# Minibinder variants against a Bacteroidota bacteriocin-protection protein

The target was a bacteriocin-protection protein from Bacteroidota.

Target sequence: MATITITEVIFPKSRQEWRDWLSSYFDTAKEVWVAIPKKDKPMGYNDIIEEALCFNWIDSTLKTLDENHTVQRMSPRKTKGNFSQLNIERIWLILEQNLVHPQFEQNLQAVADTTFIYPDDIMTAIKHNEQARKYFNSFPEPYRRLRIASIEVARGDKALFEKRLAAFIKKTAQNKRMTASAGMEKYY

Starting binder sequence: MRKITESQLESMEKLLMSVFSAYWMGEITEEEARKEVREIFRDAFGGGPEELFREVFPILIKLANNYDWEEFTKIFREIMAPHLR

A model of the two together, with the target as the first chain:
């Protein structure tokens, strides 16, 4: 498959306009491309994704539309499970804010009720470095969950797993939190 | 291969950070990330960016795997500087 073609584009002027579109079309539309201006953004990237989760929609391809806009492809989620840790953090927030559409609330509550598991081998490696252990314990728990999850997702590739773990320990031992992309700091 | 504007570079940077964030969180694979990054280069440069993409992608994914997003942004802009209008 060569290239995903941009189809219907909408230009929400606010988070509420995006939510209104979803409310009207979440159960009939196959996809939509949400235009995001490069300046004076009407909502943050995480606002777009949070509203999509409320209606069982998911982001995918991001493309340039023109000099002044990017576009985010949004479409219905095909499964009701298998959420990334970042999306689980988002789900906790949107449930707390009572934003989830009633049709999906029970499923997302079940996801939110799961307990994050800190893998023993990862935690042992962190504790073995005294400075990393000290500073790790002072970091916000959402940050800890997100960073540990990013190491765990690499478990099937031993070399990558060890590289991510070593990089995390090194930065943590310096009392530095790793810079996050996509505005993950919103959830700390 | 054409030169790009600062606005196109900013757009590429945002798109790349989005792709590598998803890759890093396990939402997409390295192969899916490679495909998306290739499209980002094609969209920005039009014809001819494949050789640049092939040189740059290994650098960017290594930086993403090292959790150094500030260095990622710095290195990306250094690599793109000769291509900026």
């Amino acid at each position: 498959m060569a290239t995903i073609t941009i189809t219907e584009v909408i230009f929400p002027k606010s988070r509420q306009e995006w939510r209104d579109w979803l409310s009207s079309y979440f159960d009939t539309a196959k996809e939509v491309w949400v235009a995001i201006p490069k300046k004076d953004k009407p909502m943050g990237y995480n606002d777009i994704i949070e509203e999509a989760l409320c209606f069982n929609w998911i982001d995918s391809t991001l493309k340039t539309l023109d000099e002044n806009h990017t576009v985010q492809r949004m479409s219905p989620r095909k499964t009701k499970g298998n959420f990334s840790q970042l999306n689980i953090e988002r789900i906790w927030l949107i449930l707390e804010q009572n934003l989830v559409h009633p049709q999906f609330e029970q499923n997302l509550q079940a996801v939110a009720d799961t307990t994050f598991i800190y893998p023993d081998d990862i935690m042992t490696a962190i504790k073995h470095n005294e400075q990393a252990r000290k500073y790790f314990n002072s970091f916000p728990e959402p940050y800890r969950r997100l960073r540990i999850a990013s190491i765990e997702v690499a478990r099937g590739d031993k070399a990558l797993f060890e590289k991510r773990l070593a990089a995390f320990i090194k930065k943590t031992a310096q009392n530095k939190r790793m810079t996050a992309s996509a505005g993950m700091e919103k959830y700390y | 291969m054409r030169k790009i504007t600062e606005s196109q570079l900013e757009s590429m940077e945002k798109l790349l950070m989005s792709v590598f964030s998803a890759y890093w969180m396990g939402e997409i694979t390295e192969e899916e990330a490679r495909k998306e990054v290739r499209e980002i280069f094609r969209d920005a440069f039009g014809g001819g960016p494949e050789e640049l993409f092939r040189e740059v992608f290994p650098i960017l994914i290594k930086l993403a795997n090292n959790y150094d997003w500030e260095e990622f942004t710095k290195i990306f802009r250094e690599i793109m500087a000769p291509h900026l209008r």

All structures and binding outcomes here were predicted by computation, not measured.

1. Against the target, the S11T form was predicted to perform on a par with the starting design, which remained the reference (the best design so far). Ser11, in the binder's first helix, had hydrogen-bonded to target Thr64. Threonine bonded to target Lys38 instead, and binder Ser7 lost a hydrogen bond to the backbone of target Glu67. Either small hydroxyl side chain seemed able to find a partner here.

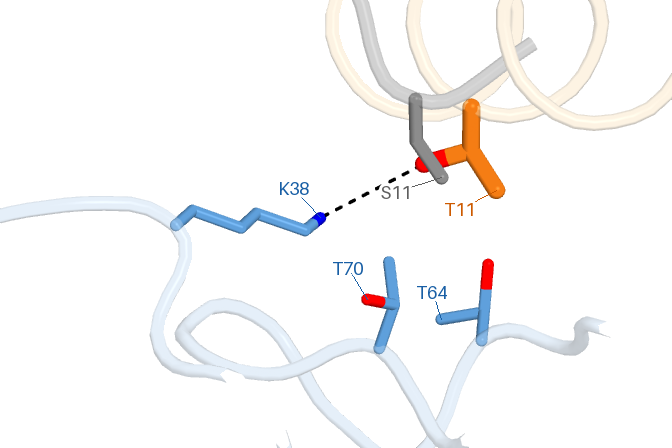
S11T, with the old side chain in gray, the new one in orange, and target Lys38, Thr64 and Thr70 in blue. Here and below, any dashes link polar atoms that lie close in one sampled model; only those that persist from model to model count as bonds in the text.

2. The binder with D43S was a far weaker predicted hit than the reference. Asp43, in helix 2, had formed a salt bridge with target Lys63, and with serine the binder could not be placed reliably on the target. A short, neutral side chain cannot balance a lysine's charge, which suggested that this pair helped anchor the complex.

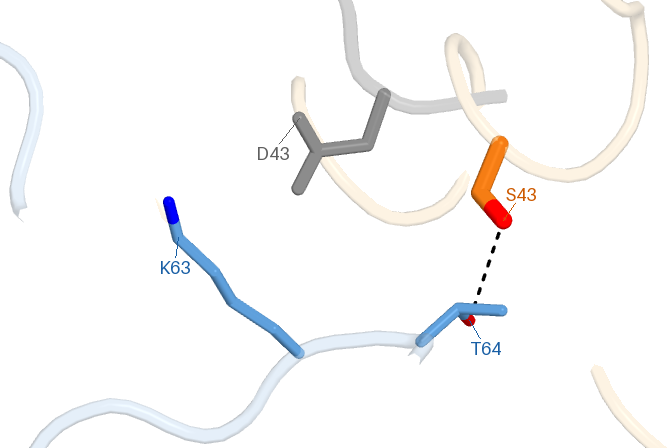
D43S beside target Lys63 and Thr64.

3. Here Y67D lowered predicted binding. From the loop between helices 3 and 4, Tyr67 had rested against target Arg147, Arg164 and Met178 and hydrogen-bonded to Ser150. The variant's binding mode was uncertain. Although aspartate might seem a good partner for two arginines, its charge apparently could not replace the ring's surface and the hydroxyl's reach.

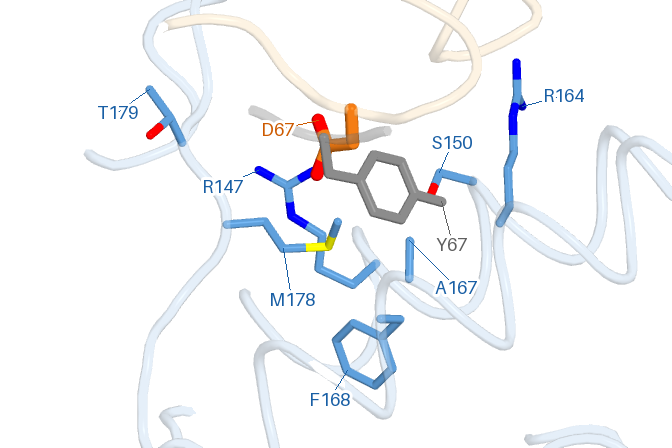
Y67D among target residues including Arg147, Ser150, Arg164 and Met178.

4. With S18N made, the binder was expected to bind the target far better, and this variant became the reference. Ser18, in helix 1, had only grazed target Tyr45 and Leu62. Asparagine hydrogen-bonded to the tyrosine and lay against the leucine, so its longer amide side chain probably closed a gap that serine could not span. The gain came despite binder Trp69 losing contact with target Ser181.

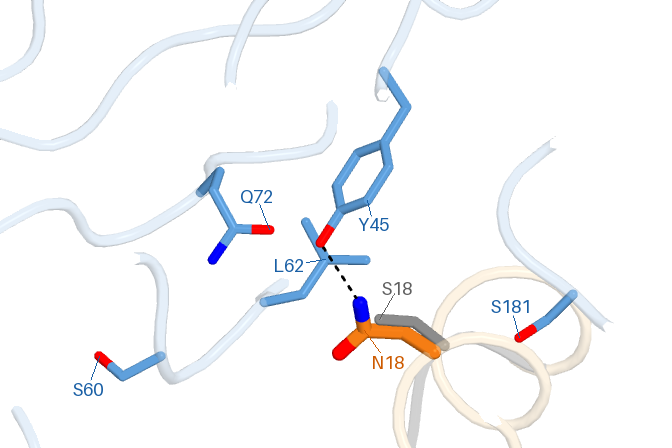
S18N with target Tyr45, Ser60, Leu62, Gln72 and Ser181.

5. The S7R form was modelled as performing worse against the target than the reference. Ser7, early in helix 1, had hydrogen-bonded to target Lys38, whereas arginine found no lasting partner. Placing a positive charge near that lysine was probably unfavorable. Contacts of binder Trp24 with target Met184, and of binder Lys35 with target Met1, also disappeared.

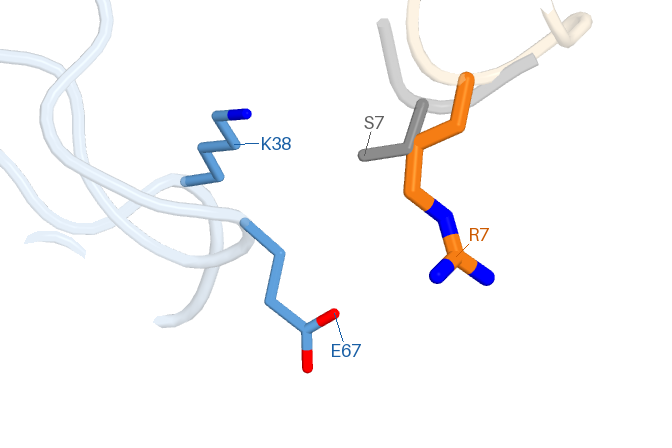
S7R near target Lys38 and Glu67.

6. The binder with Y67L/D68E/E70Y was computed to be a much weaker hit. In this reference, Tyr67 and Asp68 touched the target only lightly, and Glu70, in helix 4, had no stable contact. Leu67 settled against target Met178, Glu68 went unpaired, and Tyr70 lay along target Lys171 and hydrogen-bonded to it. Meanwhile binder Ser7 lost its bond to target Lys38, and binder Trp69 left target Ala180. These contacts did not explain so large a drop, and no single edit could be blamed.

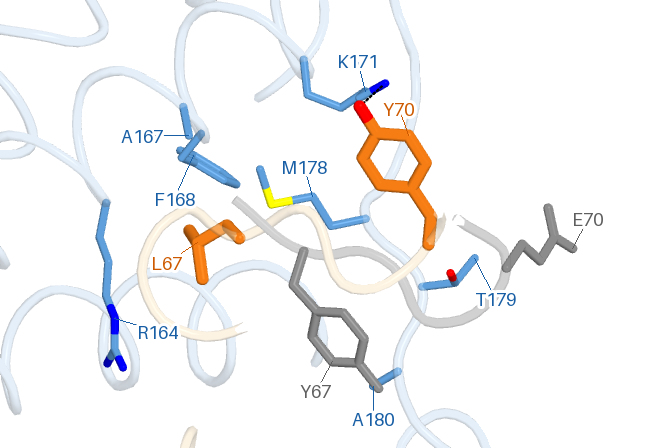
Y67L and E70Y with target residues including Lys171, Met178 and Ala180.

7. Here E27H sharply lowered predicted binding. Glu27, in the loop after helix 1, had sat against target Ser84 and hydrogen-bonded to it. With histidine, no dependable model of the complex emerged. The stiffer, mostly neutral ring was presumably a poor substitute for a flexible carboxylate as the serine's partner.

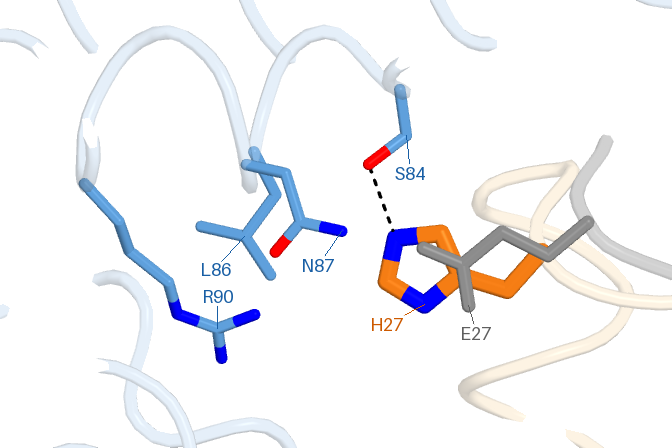
E27H beside target Ser84, Leu86, Asn87 and Arg90.

8. With Y23W/G26I/N66L made, the binder was expected to bind far worse. All three original residues had merely brushed the target: Tyr23 (helix 1) at Leu160 and Arg164, Gly26 (loop) at Val153, and Asn66 (helix 3) at Lys163, Ala167 and Met178. The variant could not be positioned with confidence. Crowding or the loss of a flexible loop glycine may have contributed, but the edits were not tested separately.

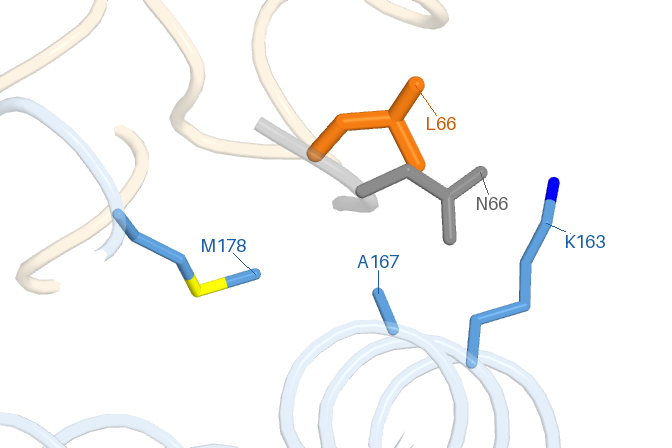
N66L with target Lys163, Ala167 and Met178.

9. Against the target, the S21V form was predicted to perform better, and it became the reference. Ser21, in helix 1, had hydrogen-bonded to target Ser181. Valine gave up that bond but fitted against target Ser181 and Ala182, while binder Tyr67 gained contact with target Arg164. Nonpolar contact with this target loop appeared to be worth more than a hydrogen bond that water could also supply.

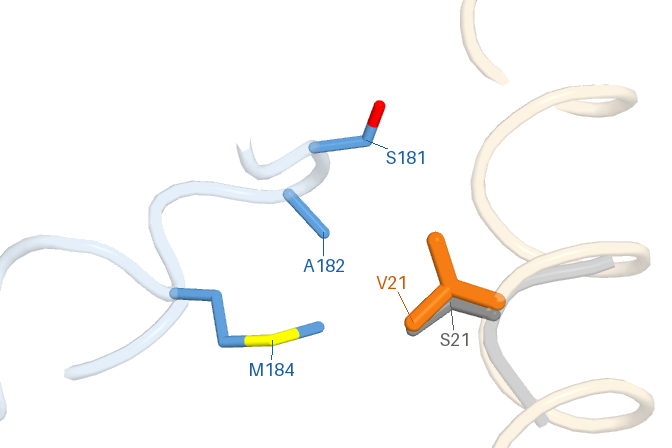
S21V next to target Ser181, Ala182 and Met184.

10. The binder with S7D/K14R/D43R was a far weaker predicted hit than the reference. Binder Ser7 had skimmed target Lys38 and Glu67, binder Lys14 had sat near the like charge of target Lys41, and binder Asp43 had paired with target Lys63. None of the replacements held a contact. The binder shifted, its Met17 leaving target Ser181 and its Trp24 backbone losing a hydrogen bond to target Arg164. Given variant 2, the broken salt bridge was a plausible cause, though the other edits may have added to the loss.

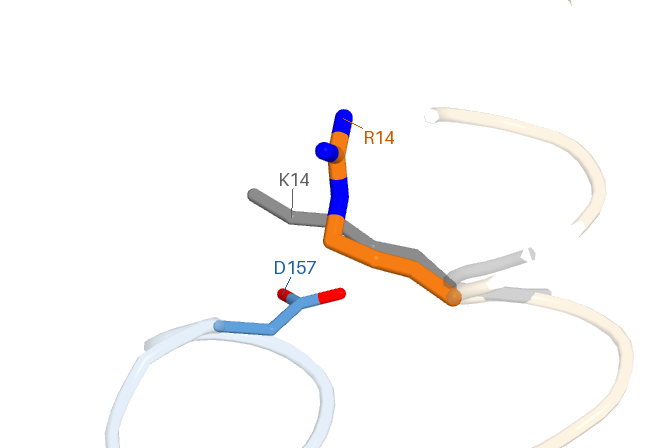
K14R and target Asp157, with the old binder laid onto the new pose.

11. Here D68Y greatly lowered modelled binding. In the current reference, the binder's loop residue Asp68 formed a salt bridge with target Lys171. Tyrosine leaned on the same lysine, and binder Asn66 gained contact with target Lys163, but the added contacts apparently could not make up for the missing charge pair.

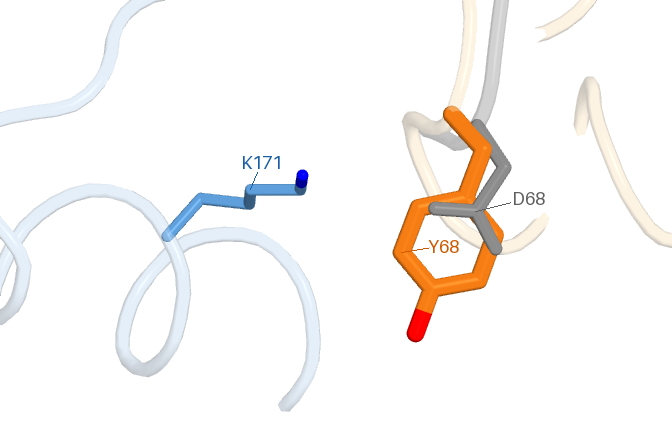
D68Y beside target Lys171.

12. With E27Y made, the binder was expected to bind much worse. As with histidine, replacing the glutamate that hydrogen-bonded to target Ser84 left the binder's placement in doubt. Both rings can form hydrogen bonds, so that ability alone seemed insufficient, and glutamate's charge or slimmer shape probably mattered.

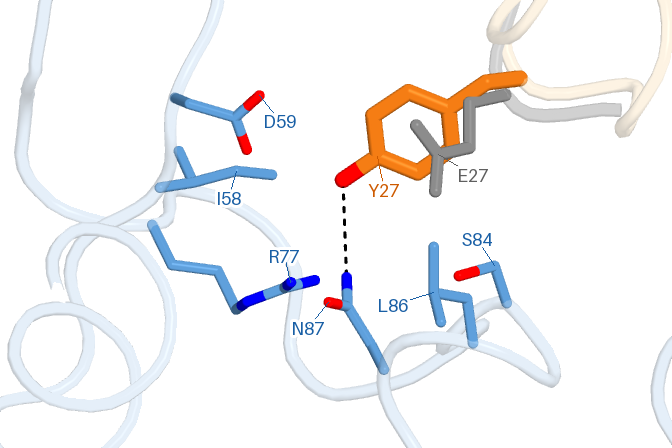
E27Y among target residues including Asp59, Arg77, Ser84 and Leu86.

13. The W24L form was predicted to perform better against the target and was carried forward as the reference. Trp24, late in helix 1, had pressed against target Arg147, Ser150 and Met184, with its backbone hydrogen-bonded to Arg164. Leucine shed that packing but kept the backbone bond and added another to target Ser150. Binder Tyr23 gained a hydrogen bond to target Arg164, and binder Tyr67 exchanged target Arg147 for Ala167. The smaller side chain may have let this end of the helix seat more comfortably.

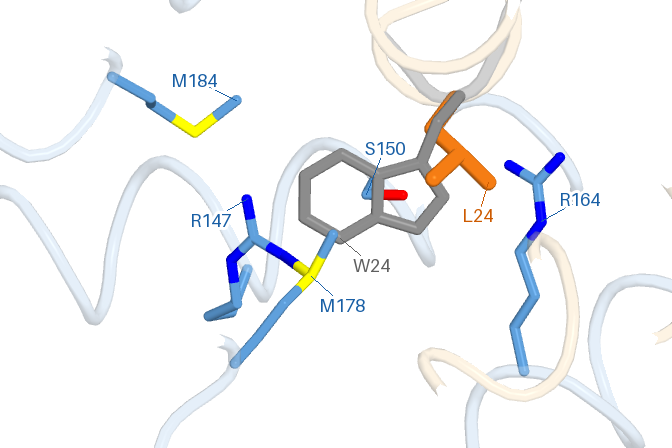
W24L with target Arg147, Ser150, Arg164, Met178 and Met184.

14. The binder with D68G was a weaker computed hit than the reference. Glycine lost the salt bridge to target Lys171 and made only glancing contact with Met178. Binder Tyr67 left target Ala167 and Phe168, and binder Leu24 lost its bond to target Ser150, although binder Met17 reached target Ala182. As in variant 11, the lost charge was the likely cost, perhaps along with a looser loop.

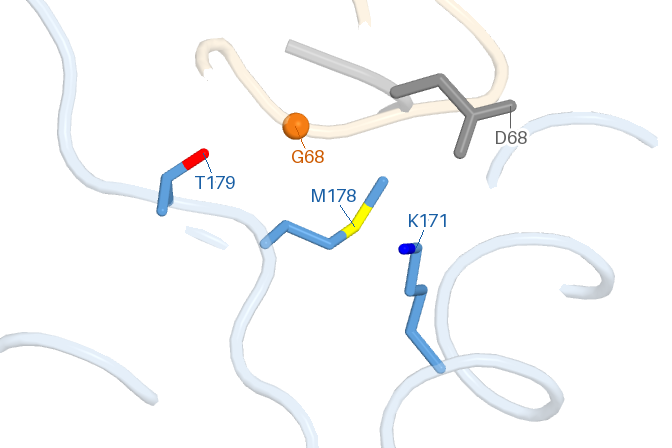
D68G near target Lys171, Met178 and Thr179.

15. Here S11D/M17E/A22R raised predicted binding, and the variant became the reference. All three edits lay in helix 1. Asp11 turned a hydrogen bond with target Lys38 into a salt bridge. Met17 and Ala22 had lacked stable contacts, whereas Glu17 met target Ala180 and hydrogen-bonded to the Ser181 backbone, and Arg22 just reached target Asp59, Ser60 and Thr61. Binder Phe20 and Val21 gained packing at target Ala180, and Phe20 also at Met178, while binder Tyr23 and Leu24 lost their recently gained hydrogen bonds and binder Met25 left target Leu86. The new carboxylates plausibly helped, but no edit was isolated.

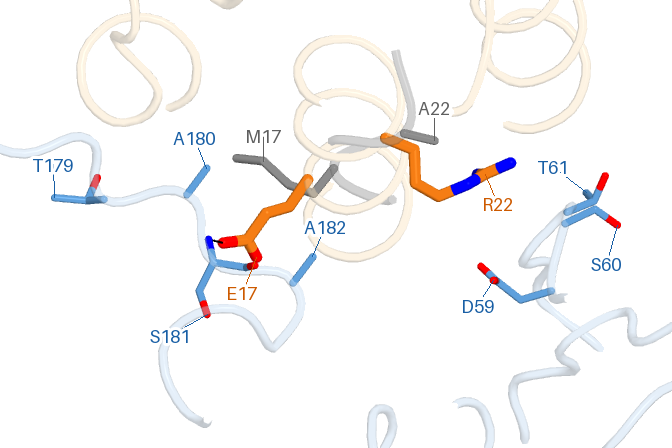
M17E and A22R with target Asp59 to Thr61 and Thr179 to Ala182.

16. With L24H made, the binder was expected to bind worse. Leu24 had by now nestled against target Ser150, Arg164 and Met178 while keeping its backbone bond to Arg164. Histidine made only faint contact with target Ser150, Val153 and Arg164. Binder Glu17, Val21 and Met25 picked up contacts, but Glu17 and Phe20 lost their packing against the target's Met178 to Ala180 stretch. A polar ring seemed to fit this site less well than a branched hydrocarbon.

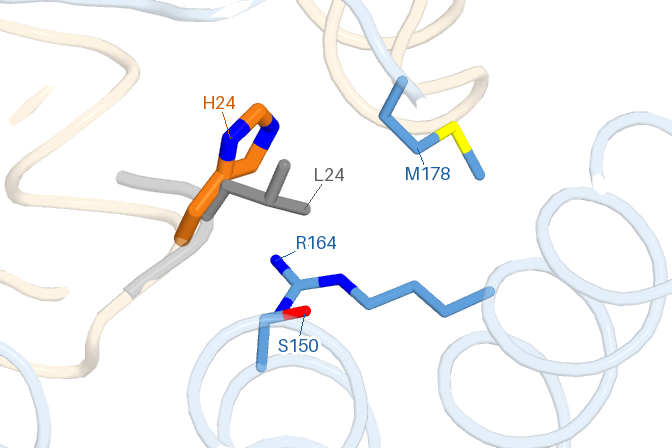
L24H beside target Ser150, Arg164 and Met178.

The best design overall was variant 15, carrying S11D/M17E/S18N/S21V/A22R/W24L. It was predicted to bind far better than the starting design, and its interface was modelled with confidence.

Final binder sequence: MRKITESQLEDMEKLLENVFVRYLMGEITEEEARKEVREIFRDAFGGGPEELFREVFPILIKLANNYDWEEFTKIFREIMAPHLR

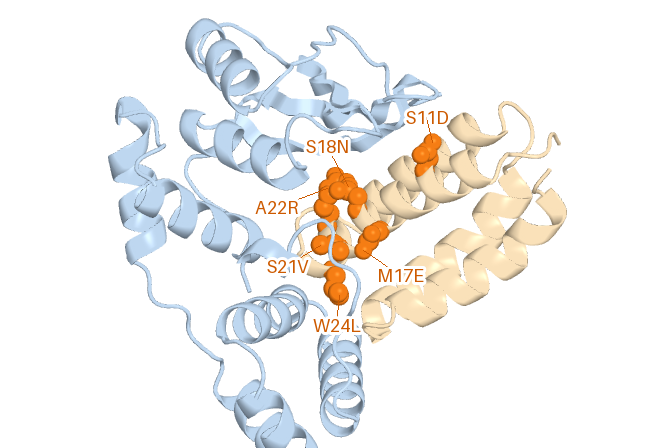
The whole final complex, with the target in pale blue, the binder in pale orange, and side chains that differ from the start as orange spheres.

The predictions favored a first helix with closely fitting side chains: an amide at binder position 18 to reach target Tyr45 and Leu62, a small nonpolar residue at 21 against the target loop around Ala182, and leucine over tryptophan or histidine at 24. Acidic residues at 11 and 17, facing target Lys38 and the Ser181 backbone, were supported only as a group with Arg22.

Beyond that helix, the predictions favored keeping binder Asp43 and Asp68 opposite target Lys63 and Lys171, binder Glu27 at target Ser84, and binder Tyr67 among target Arg147, Ser150, Arg164 and Met178. They argued against removing those carboxylates, trading that tyrosine for aspartate, or putting arginine at position 7 near target Lys38. Overall, this target appeared to prefer acidic partners for its lysines and a snug fit over added bulk.